Side-chain edits at an antibody interface with a PTS subunit IIB

A solitary lysine stood out among the acidic and hydrophobic residues of the site studied on PTS system transporter subunit IIB. The binder was an antibody Fv, and all of its structures and binding effects were computed rather than measured.

Target sequence: MNKKIVAVCESERSLNSLKMAANDLGFDLVYEIQENDNIKNELSIYDIEDASIVLFVTSDSIESIEKIDRFIDREFYEVDPKYIIEDAKSIVSEILIDLN

Starting design: VH: EVQLVQSGAEVKKPGESLKISCKGSGYNFAGVELGWVRQMPGKGLEWMGIIRFRSSQTRYSPSFQGQVTISADKSITTAYLQWSSLKASDTAMYYCARLSNNFMEKPFVLWGQGTLVTVSS VL: DIVMTQTPLSSPVTLGQPASISCRSSQSLLDKFGDLQLSWLQQRPGQPPRLLIYEASNRYSGVPDRFSGSGAGTDFTLKISRVEAEDVGVYYCMQDLKEPQTFGGGTKVEIK

Predicted structure:
Amino acid sequence: MNKKIVAVCESERSLNSLKMAANDLGFDLVYEIQENDNIKNELSIYDIEDASIVLFVTSDSIESIEKIDRFIDREFYEVDPKYIIEDAKSIVSEILIDLN
Amino acid sequence: EVQLVQSGAEVKKPGESLKISCKGSGYNFAGVELGWVRQMPGKGLEWMGIIRFRSSQTRYSPSFQGQVTISADKSITTAYLQWSSLKASDTAMYYCARLSNNFMEKPFVLWGQGTLVTVSS
Amino acid sequence: DIVMTQTPLSSPVTLGQPASISCRSSQSLLDKFGDLQLSWLQQRPGQPPRLLIYEASNRYSGVPDRFSGSGAGTDFTLKISRVEAEDVGVYYCMQDLKEPQTFGGGTKVEIK
């Protein structure tokens, strides 16, 4: 059974790194991008409810995320985009192990 | 509003037990780690240890291992710091703080208001 | 444990003038990504600490741009370009490289 990760990314660059990790590790990835207070590809409530984990790939704390109350009951991880850009596969592997 | 709210000030005598609390609110704390930091009167800050709510796994500074107990009740999103037998040298301000979940670095991004513990004969 | 040494212990400053605080670590704070694992905290009188700077030079959300951090290896500096009355307090450096995280002894900034 594949793990489903929902991600909120601040950039296309970090998102692309996550997509490569999803392909390599075989997890399902559903995502949105938040730039300058705009949400692209906004996650549906069903995506969020179905997720195994929520991943915030943002430079600052989650308090700055638009519509953060969608995630109030969801378990989450925060990861600075630079770590995802450097080695998304390693970081996500550690998160998936921590979940189990 | 994301907050850490600590229990009130305590005045105790040497040899008494004490349990102080830190309650988190504003999001899901299951994957969150909370740390405890001591500030002795007129002194700087000392890292005591951390706890992860999901697993209740703890990690202590060597200086505090065996001296205090860190615990949590995730059903009410509350972490605890506990002494079985207080000493006068335990007189200090105690802070709880949330660590970032960034697996590579974990700065303290949110602090509670502090709990003053006074232990005197 | 990594030892953190701050200077000066006290920094009295005239309103509107700059302040500079130094922090030295007993070993390099570079992580495997080449980032400096050094944070600066501010503790205003009667308040808990709050995060100002992380990774030596990055301002945390909501921190005014008059605060800036710099450093290399083992030597770090926090600067306040124009000290305001609200900046009175004690400033701590903290290393995030290895557990247990350790703090500098603090530098008191006050208005003279």

Residues were numbered sequentially along each chain, not by an antibody scheme. Initially that lysine, target Lys82, formed salt bridges with light-chain Asp35 and Glu55. Heavy-chain arginines paired with target Glu75, Glu78 and Asp98, while CDR-H3 lay along the strand carrying Glu78. Each design was built on and compared with the reference, meaning the best design so far, and its edits were carried forward only if it became the new reference.

(1) Heavy-chain A30T was predicted to be harmless. Threonine rested against target Glu75 as alanine had, adding no new interaction. Heavy-chain Val2 lost contact with target Glu63, and heavy-chain Arg54 lost its hydrogen bond to target Tyr77, at no evident cost.

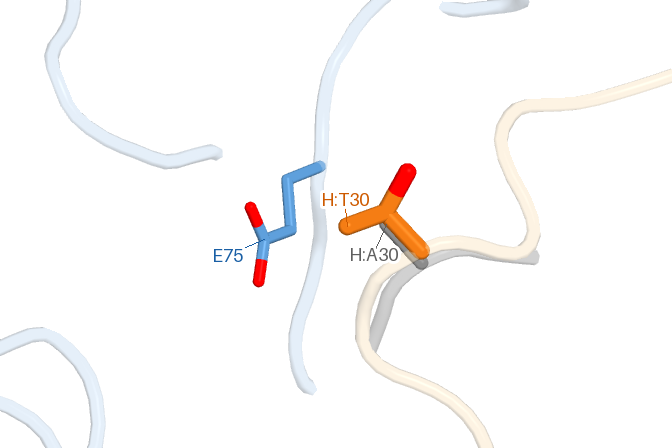
Heavy-chain A30T beside target Glu75, with the old side chain in gray, the new one in orange and the target in blue. Each close-up shows one of several predicted models, with close polar atoms joined by dashes; the text follows the consensus of the predictions, so the two can differ.

(2) Heavy-chain R52E + M104A left predicted affinity about level. Glu52 gave up the arginine's salt bridge to target Asp98. Ala104 still met target Tyr83 but no longer reached Ile91, which heavy-chain Phe103 now contacted. A loss at one position may have masked a gain at the other.

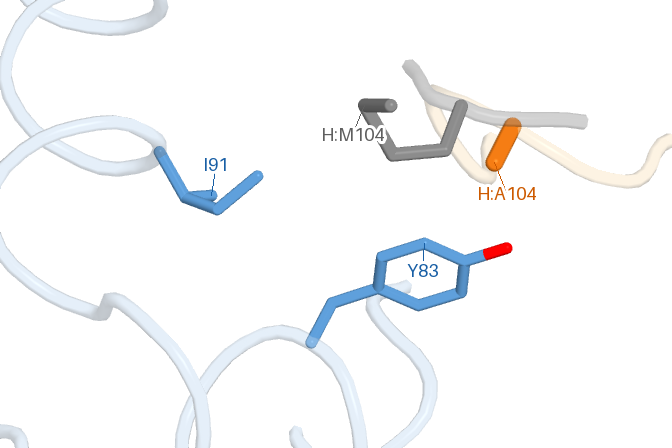
Heavy-chain M104A with target Tyr83 and Ile91.

(3) For heavy-chain R52Y + M104G + light-chain Y60A, the predicted effect was neutral. Heavy-chain Tyr52 replaced the salt bridge to target Asp98 with a hydrogen bond and packing, and Gly104 ceded target Ile91 to heavy-chain Phe103. Light-chain Ala60 lost the tyrosine's hold on target Ser61. The separate contributions could not be resolved.

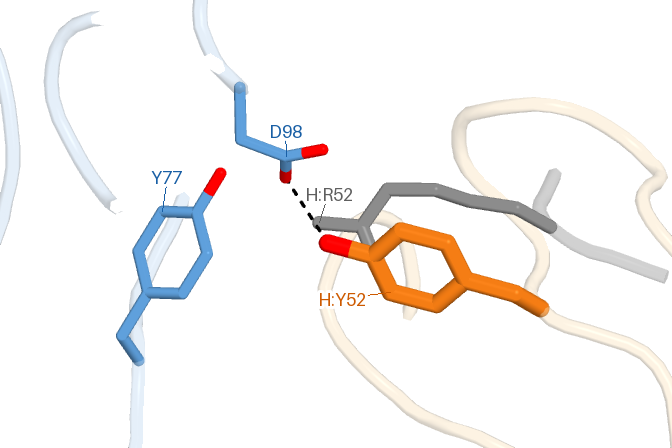
Heavy-chain R52Y with target Tyr77 and Asp98.

(4) Predicted affinity fell with heavy-chain G26V + M104N. Val26, like glycine, only grazed target Ile72. Asn104 left target Tyr83 and Ile91 for Glu78, and the backbone hydrogen bond between heavy-chain Asn102 and target Glu78 disappeared. The polar side chain may have shifted CDR-H3 along the strand, although neither edit was tested alone.

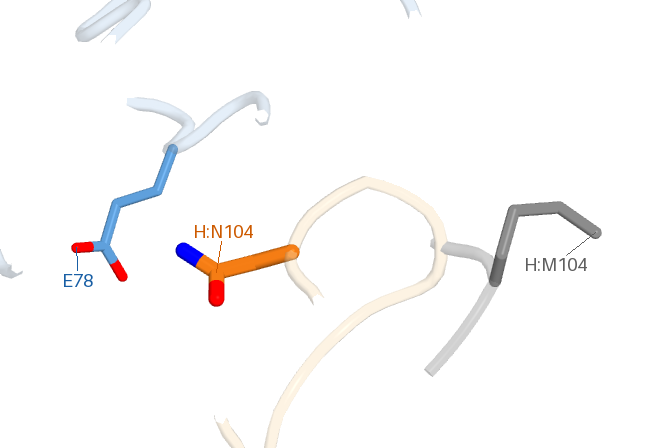
Heavy-chain M104N near target Glu78, with the old binder laid onto the new pose.

(5) Heavy-chain M104L + light-chain Y60F was expected to hurt. The branched leucine kept target Tyr83 but lacked methionine's reach to Ile91. Phenylalanine stayed against target Ser61 but, having no hydroxyl, lost the hydrogen bond. Either conservative edit could have been responsible.

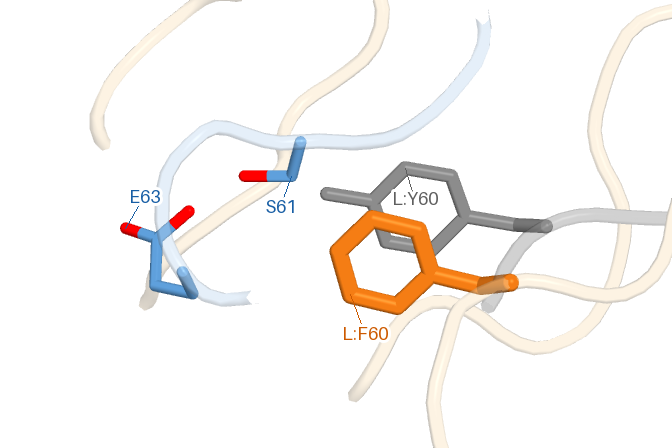
Light-chain Y60F with target Ser61 and Glu63.

(6) The predicted effect of heavy-chain F103G + light-chain E55L was strongly negative. The Fv could not be placed reliably on the target, so its new contacts were unknown. The edits removed both an aromatic ring that had lain against target Tyr77 and Ile95 and a carboxylate that had paired with target Lys82. Probably at least one of these was an important anchor.

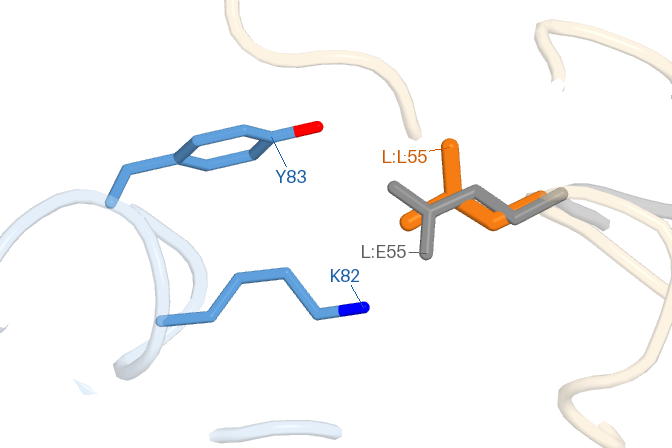
Light-chain E55L with target Lys82 and Tyr83.

(7) Heavy-chain Y27I + light-chain E55R was predicted to be harmful. Isoleucine lost the packing that the tyrosine had made with target Ile62 and Phe76. Arginine forfeited the salt bridge to target Lys82 and merely brushed Tyr83. Removing a like charge near target Asp80 apparently did not repay these losses.

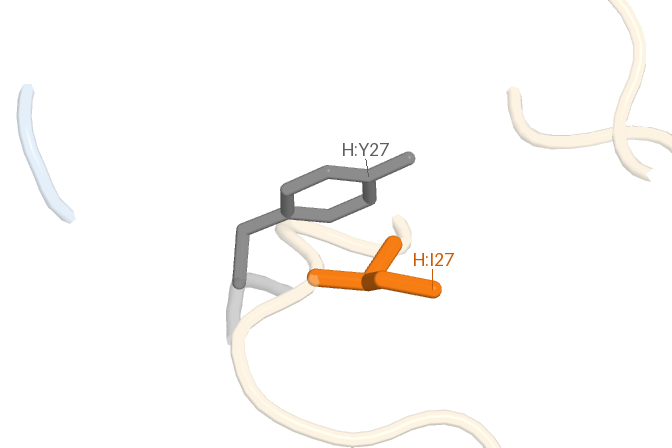
Heavy-chain Y27I, with the old binder laid onto the new pose and no target residue close enough to draw.

(8) Heavy-chain M104D lowered predicted affinity. Hydrophobic contact with target Tyr83 and Ile91 gave way to a carboxylate close to target Glu78, and heavy-chain Asn102 again lost its backbone bond to that residue. Heavy-chain Phe103 gained contacts with target Val79, Asp80 and Ile91, but charge repulsion plausibly outweighed them.

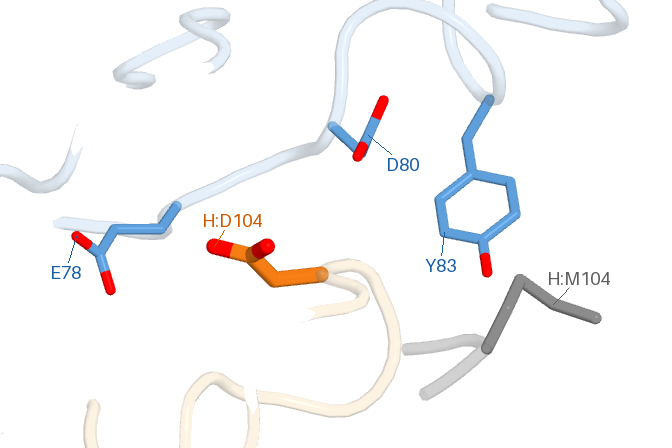
Heavy-chain M104D among target Glu78, Asp80 and Tyr83, with the old binder laid onto the new pose.

(9) Heavy-chain N28Y + light-chain S61R had a negative predicted effect. The tyrosine preserved a backbone bond to target Ile72 but not asparagine's packing against Arg74 and Glu75. The arginine reached target Ser64, where serine had only skimmed Asp60. The bond from heavy-chain Asn102 to target Glu78 was also lost, leaving several possible causes.

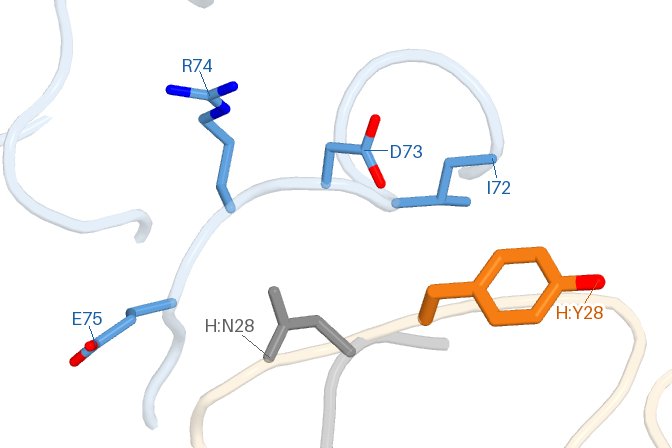
Heavy-chain N28Y with target Ile72, Asp73, Arg74 and Glu75.

(10) With heavy-chain G31Y, predicted affinity fell. Tyrosine made fuller contact with target Glu75 than glycine had, yet heavy-chain Asn28 parted from target Arg74, and hydrogen bonds to target Tyr77 and Glu78 were lost. The added bulk seemed to unsettle the surrounding interface.

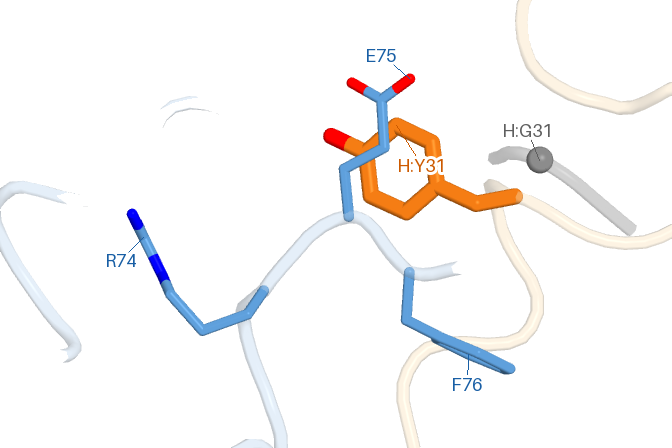
Heavy-chain G31Y with target Arg74, Glu75 and Phe76.

(11) Light-chain Y54S was expected neither to help nor to hurt. This framework tyrosine had made only glancing contact with target Ser59 and Asp60, and serine made no lasting contact. The backbone bond to target Glu78 passed from heavy-chain Asn102 to Asn101, perhaps preserving the strand pairing. The starting design remained the reference.

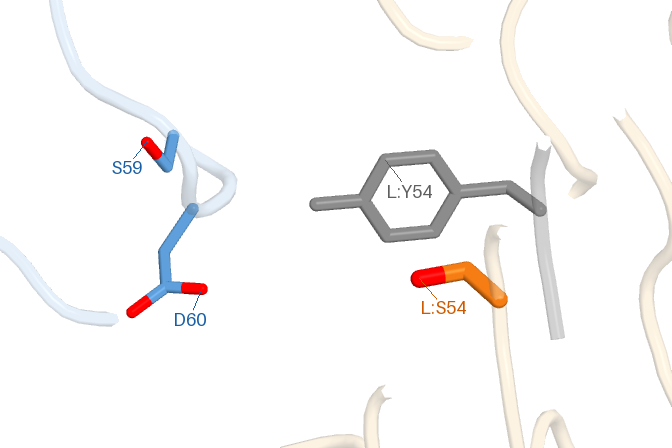
Light-chain Y54S with target Ser59 and Asp60.

(12) With heavy-chain M104G alone, predicted affinity rose, and this design became the reference. Glycine surrendered methionine's packing and scarcely met target Tyr83, while heavy-chain Phe103 exchanged target Tyr77 for Val79 and Ile91. Design 8 had gained those contacts too, so they were insufficient by themselves. Glycine may have let the ring settle without placing a polar or charged side chain beside target Glu78.

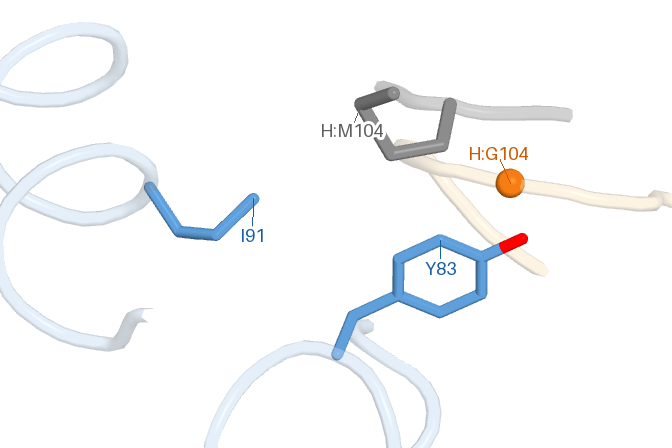
Heavy-chain M104G with target Tyr83 and Ile91.

(13) Heavy-chain A30T + E105P was predicted to be helpful, and both edits joined the reference. Thr30 retained alanine's contact with target Glu75. Pro105 traded a hydrogen bond to target Tyr83 for packing against Asp80 and Tyr83, and heavy-chain Asn101 and Phe103 gained hydrogen bonds to the target backbone. Since A30T had been neutral in design 1, proline was the likelier contributor, perhaps by stiffening the loop and removing an acid from an acidic neighbourhood.

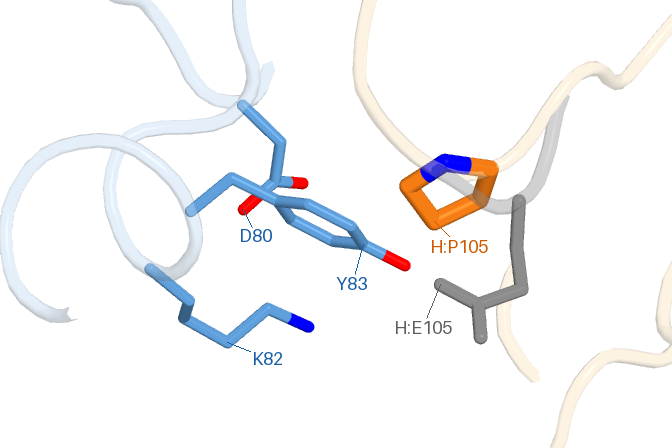
Heavy-chain E105P with target Asp80, Lys82 and Tyr83.

(14) The predicted effect of heavy-chain S55D + N102R was positive, and the pair was carried forward. Arg102 kept asparagine's contact with target Tyr77 and its backbone pairing with Glu78, while adding a salt bridge to target Asp98. Neither serine nor aspartate at heavy-chain position 55 engaged the target steadily. A long cation suited this acidic surface, although its contribution was not isolated.

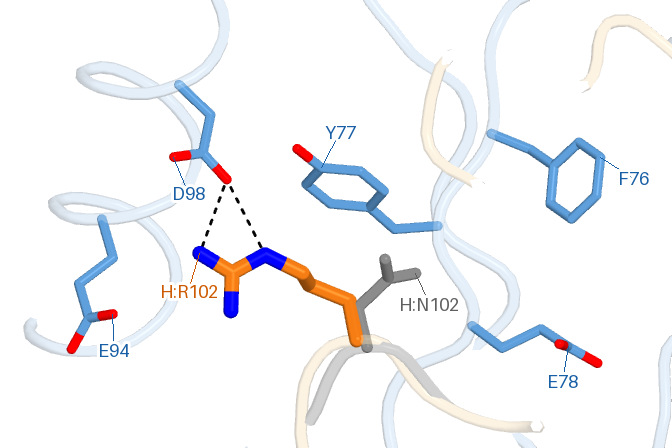
Heavy-chain N102R with target Phe76, Tyr77, Glu78, Glu94 and Asp98.

(15) Heavy-chain V32S + P107I + light-chain S61H was expected to help and became the reference. Light-chain His61 lay against target Glu63 and hydrogen-bonded to its backbone, whereas serine had hardly reached the target. Heavy-chain Ser32 largely released target Phe76, which heavy-chain Phe29 took up, and heavy-chain position 107 made no stable contact before or after. Heavy-chain Tyr27 and Thr30 gained hydrogen bonds to target Asp69 and Glu75, respectively, while heavy-chain Arg52 lost its salt bridge. No single edit could be credited.

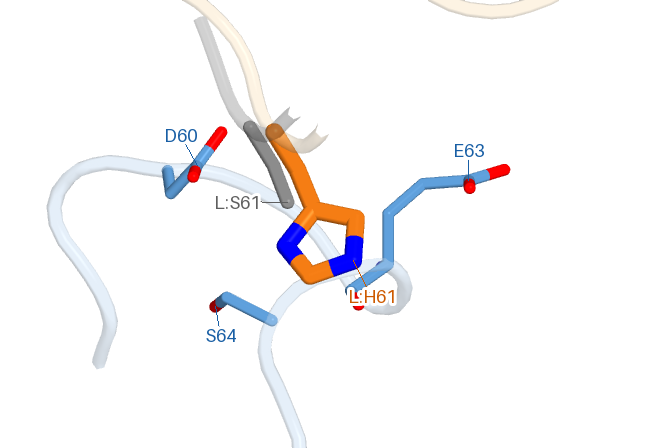
Light-chain S61H with target Asp60, Glu63 and Ser64.

Design 15 was the best overall, with a confidently modelled interface and a large predicted improvement over the start. It carried heavy-chain A30T + V32S + S55D + N102R + M104G + E105P + P107I and light-chain S61H.

Final design: VH: EVQLVQSGAEVKKPGESLKISCKGSGYNFTGSELGWVRQMPGKGLEWMGIIRFRDSQTRYSPSFQGQVTISADKSITTAYLQWSSLKASDTAMYYCARLSNRFGPKIFVLWGQGTLVTVSS VL: DIVMTQTPLSSPVTLGQPASISCRSSQSLLDKFGDLQLSWLQQRPGQPPRLLIYEASNRYHGVPDRFSGSGAGTDFTLKISRVEAEDVGVYYCMQDLKEPQTFGGGTKVEIK

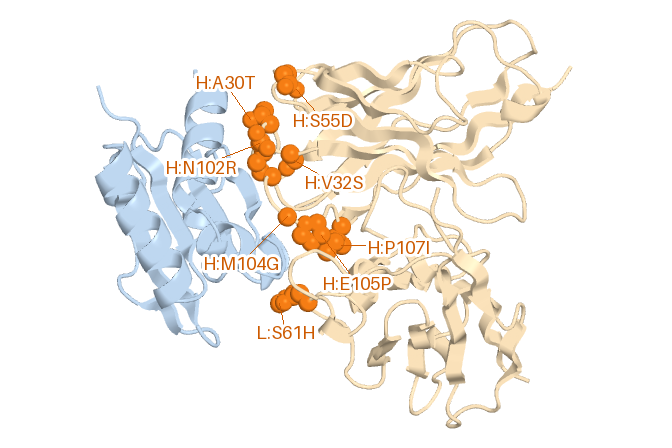
The whole final complex, with the target in pale blue, the binder in pale orange and side chains that differ from the start as orange spheres.

The predictions favored a CDR-H3 that paired with the target backbone at Glu78 and Asp80 and set an aromatic ring, heavy-chain Phe103, against target Val79, Ile91 and Ile95. Glycine was the preferred residue tried at heavy-chain position 104, with proline beside it at 105. Complementary charges surrounded this core: heavy-chain Arg54 met target Glu75, Arg98 met target Glu78, and Arg102 met target Glu94 and Asp98, while light-chain Asp31, Asp35 and Glu55 gathered around target Lys82. Ring-bearing side chains held the flanks, with heavy-chain Tyr27 on target Ile62, Ile68 and Ile72, light-chain Phe33 on target Tyr83, and light-chain Tyr60 and His61 hydrogen-bonded to target Ser61 and Glu63.

The predictions disfavored an acid at heavy-chain position 104, a bulky ring at heavy-chain position 31, and edits that broke the backbone bond to target Glu78 without restoring it from a neighbouring residue. On the less certain evidence of paired edits, they also argued against giving up the rings of heavy-chain Tyr27 and Phe103 or the light-chain Glu55 carboxylate facing target Lys82.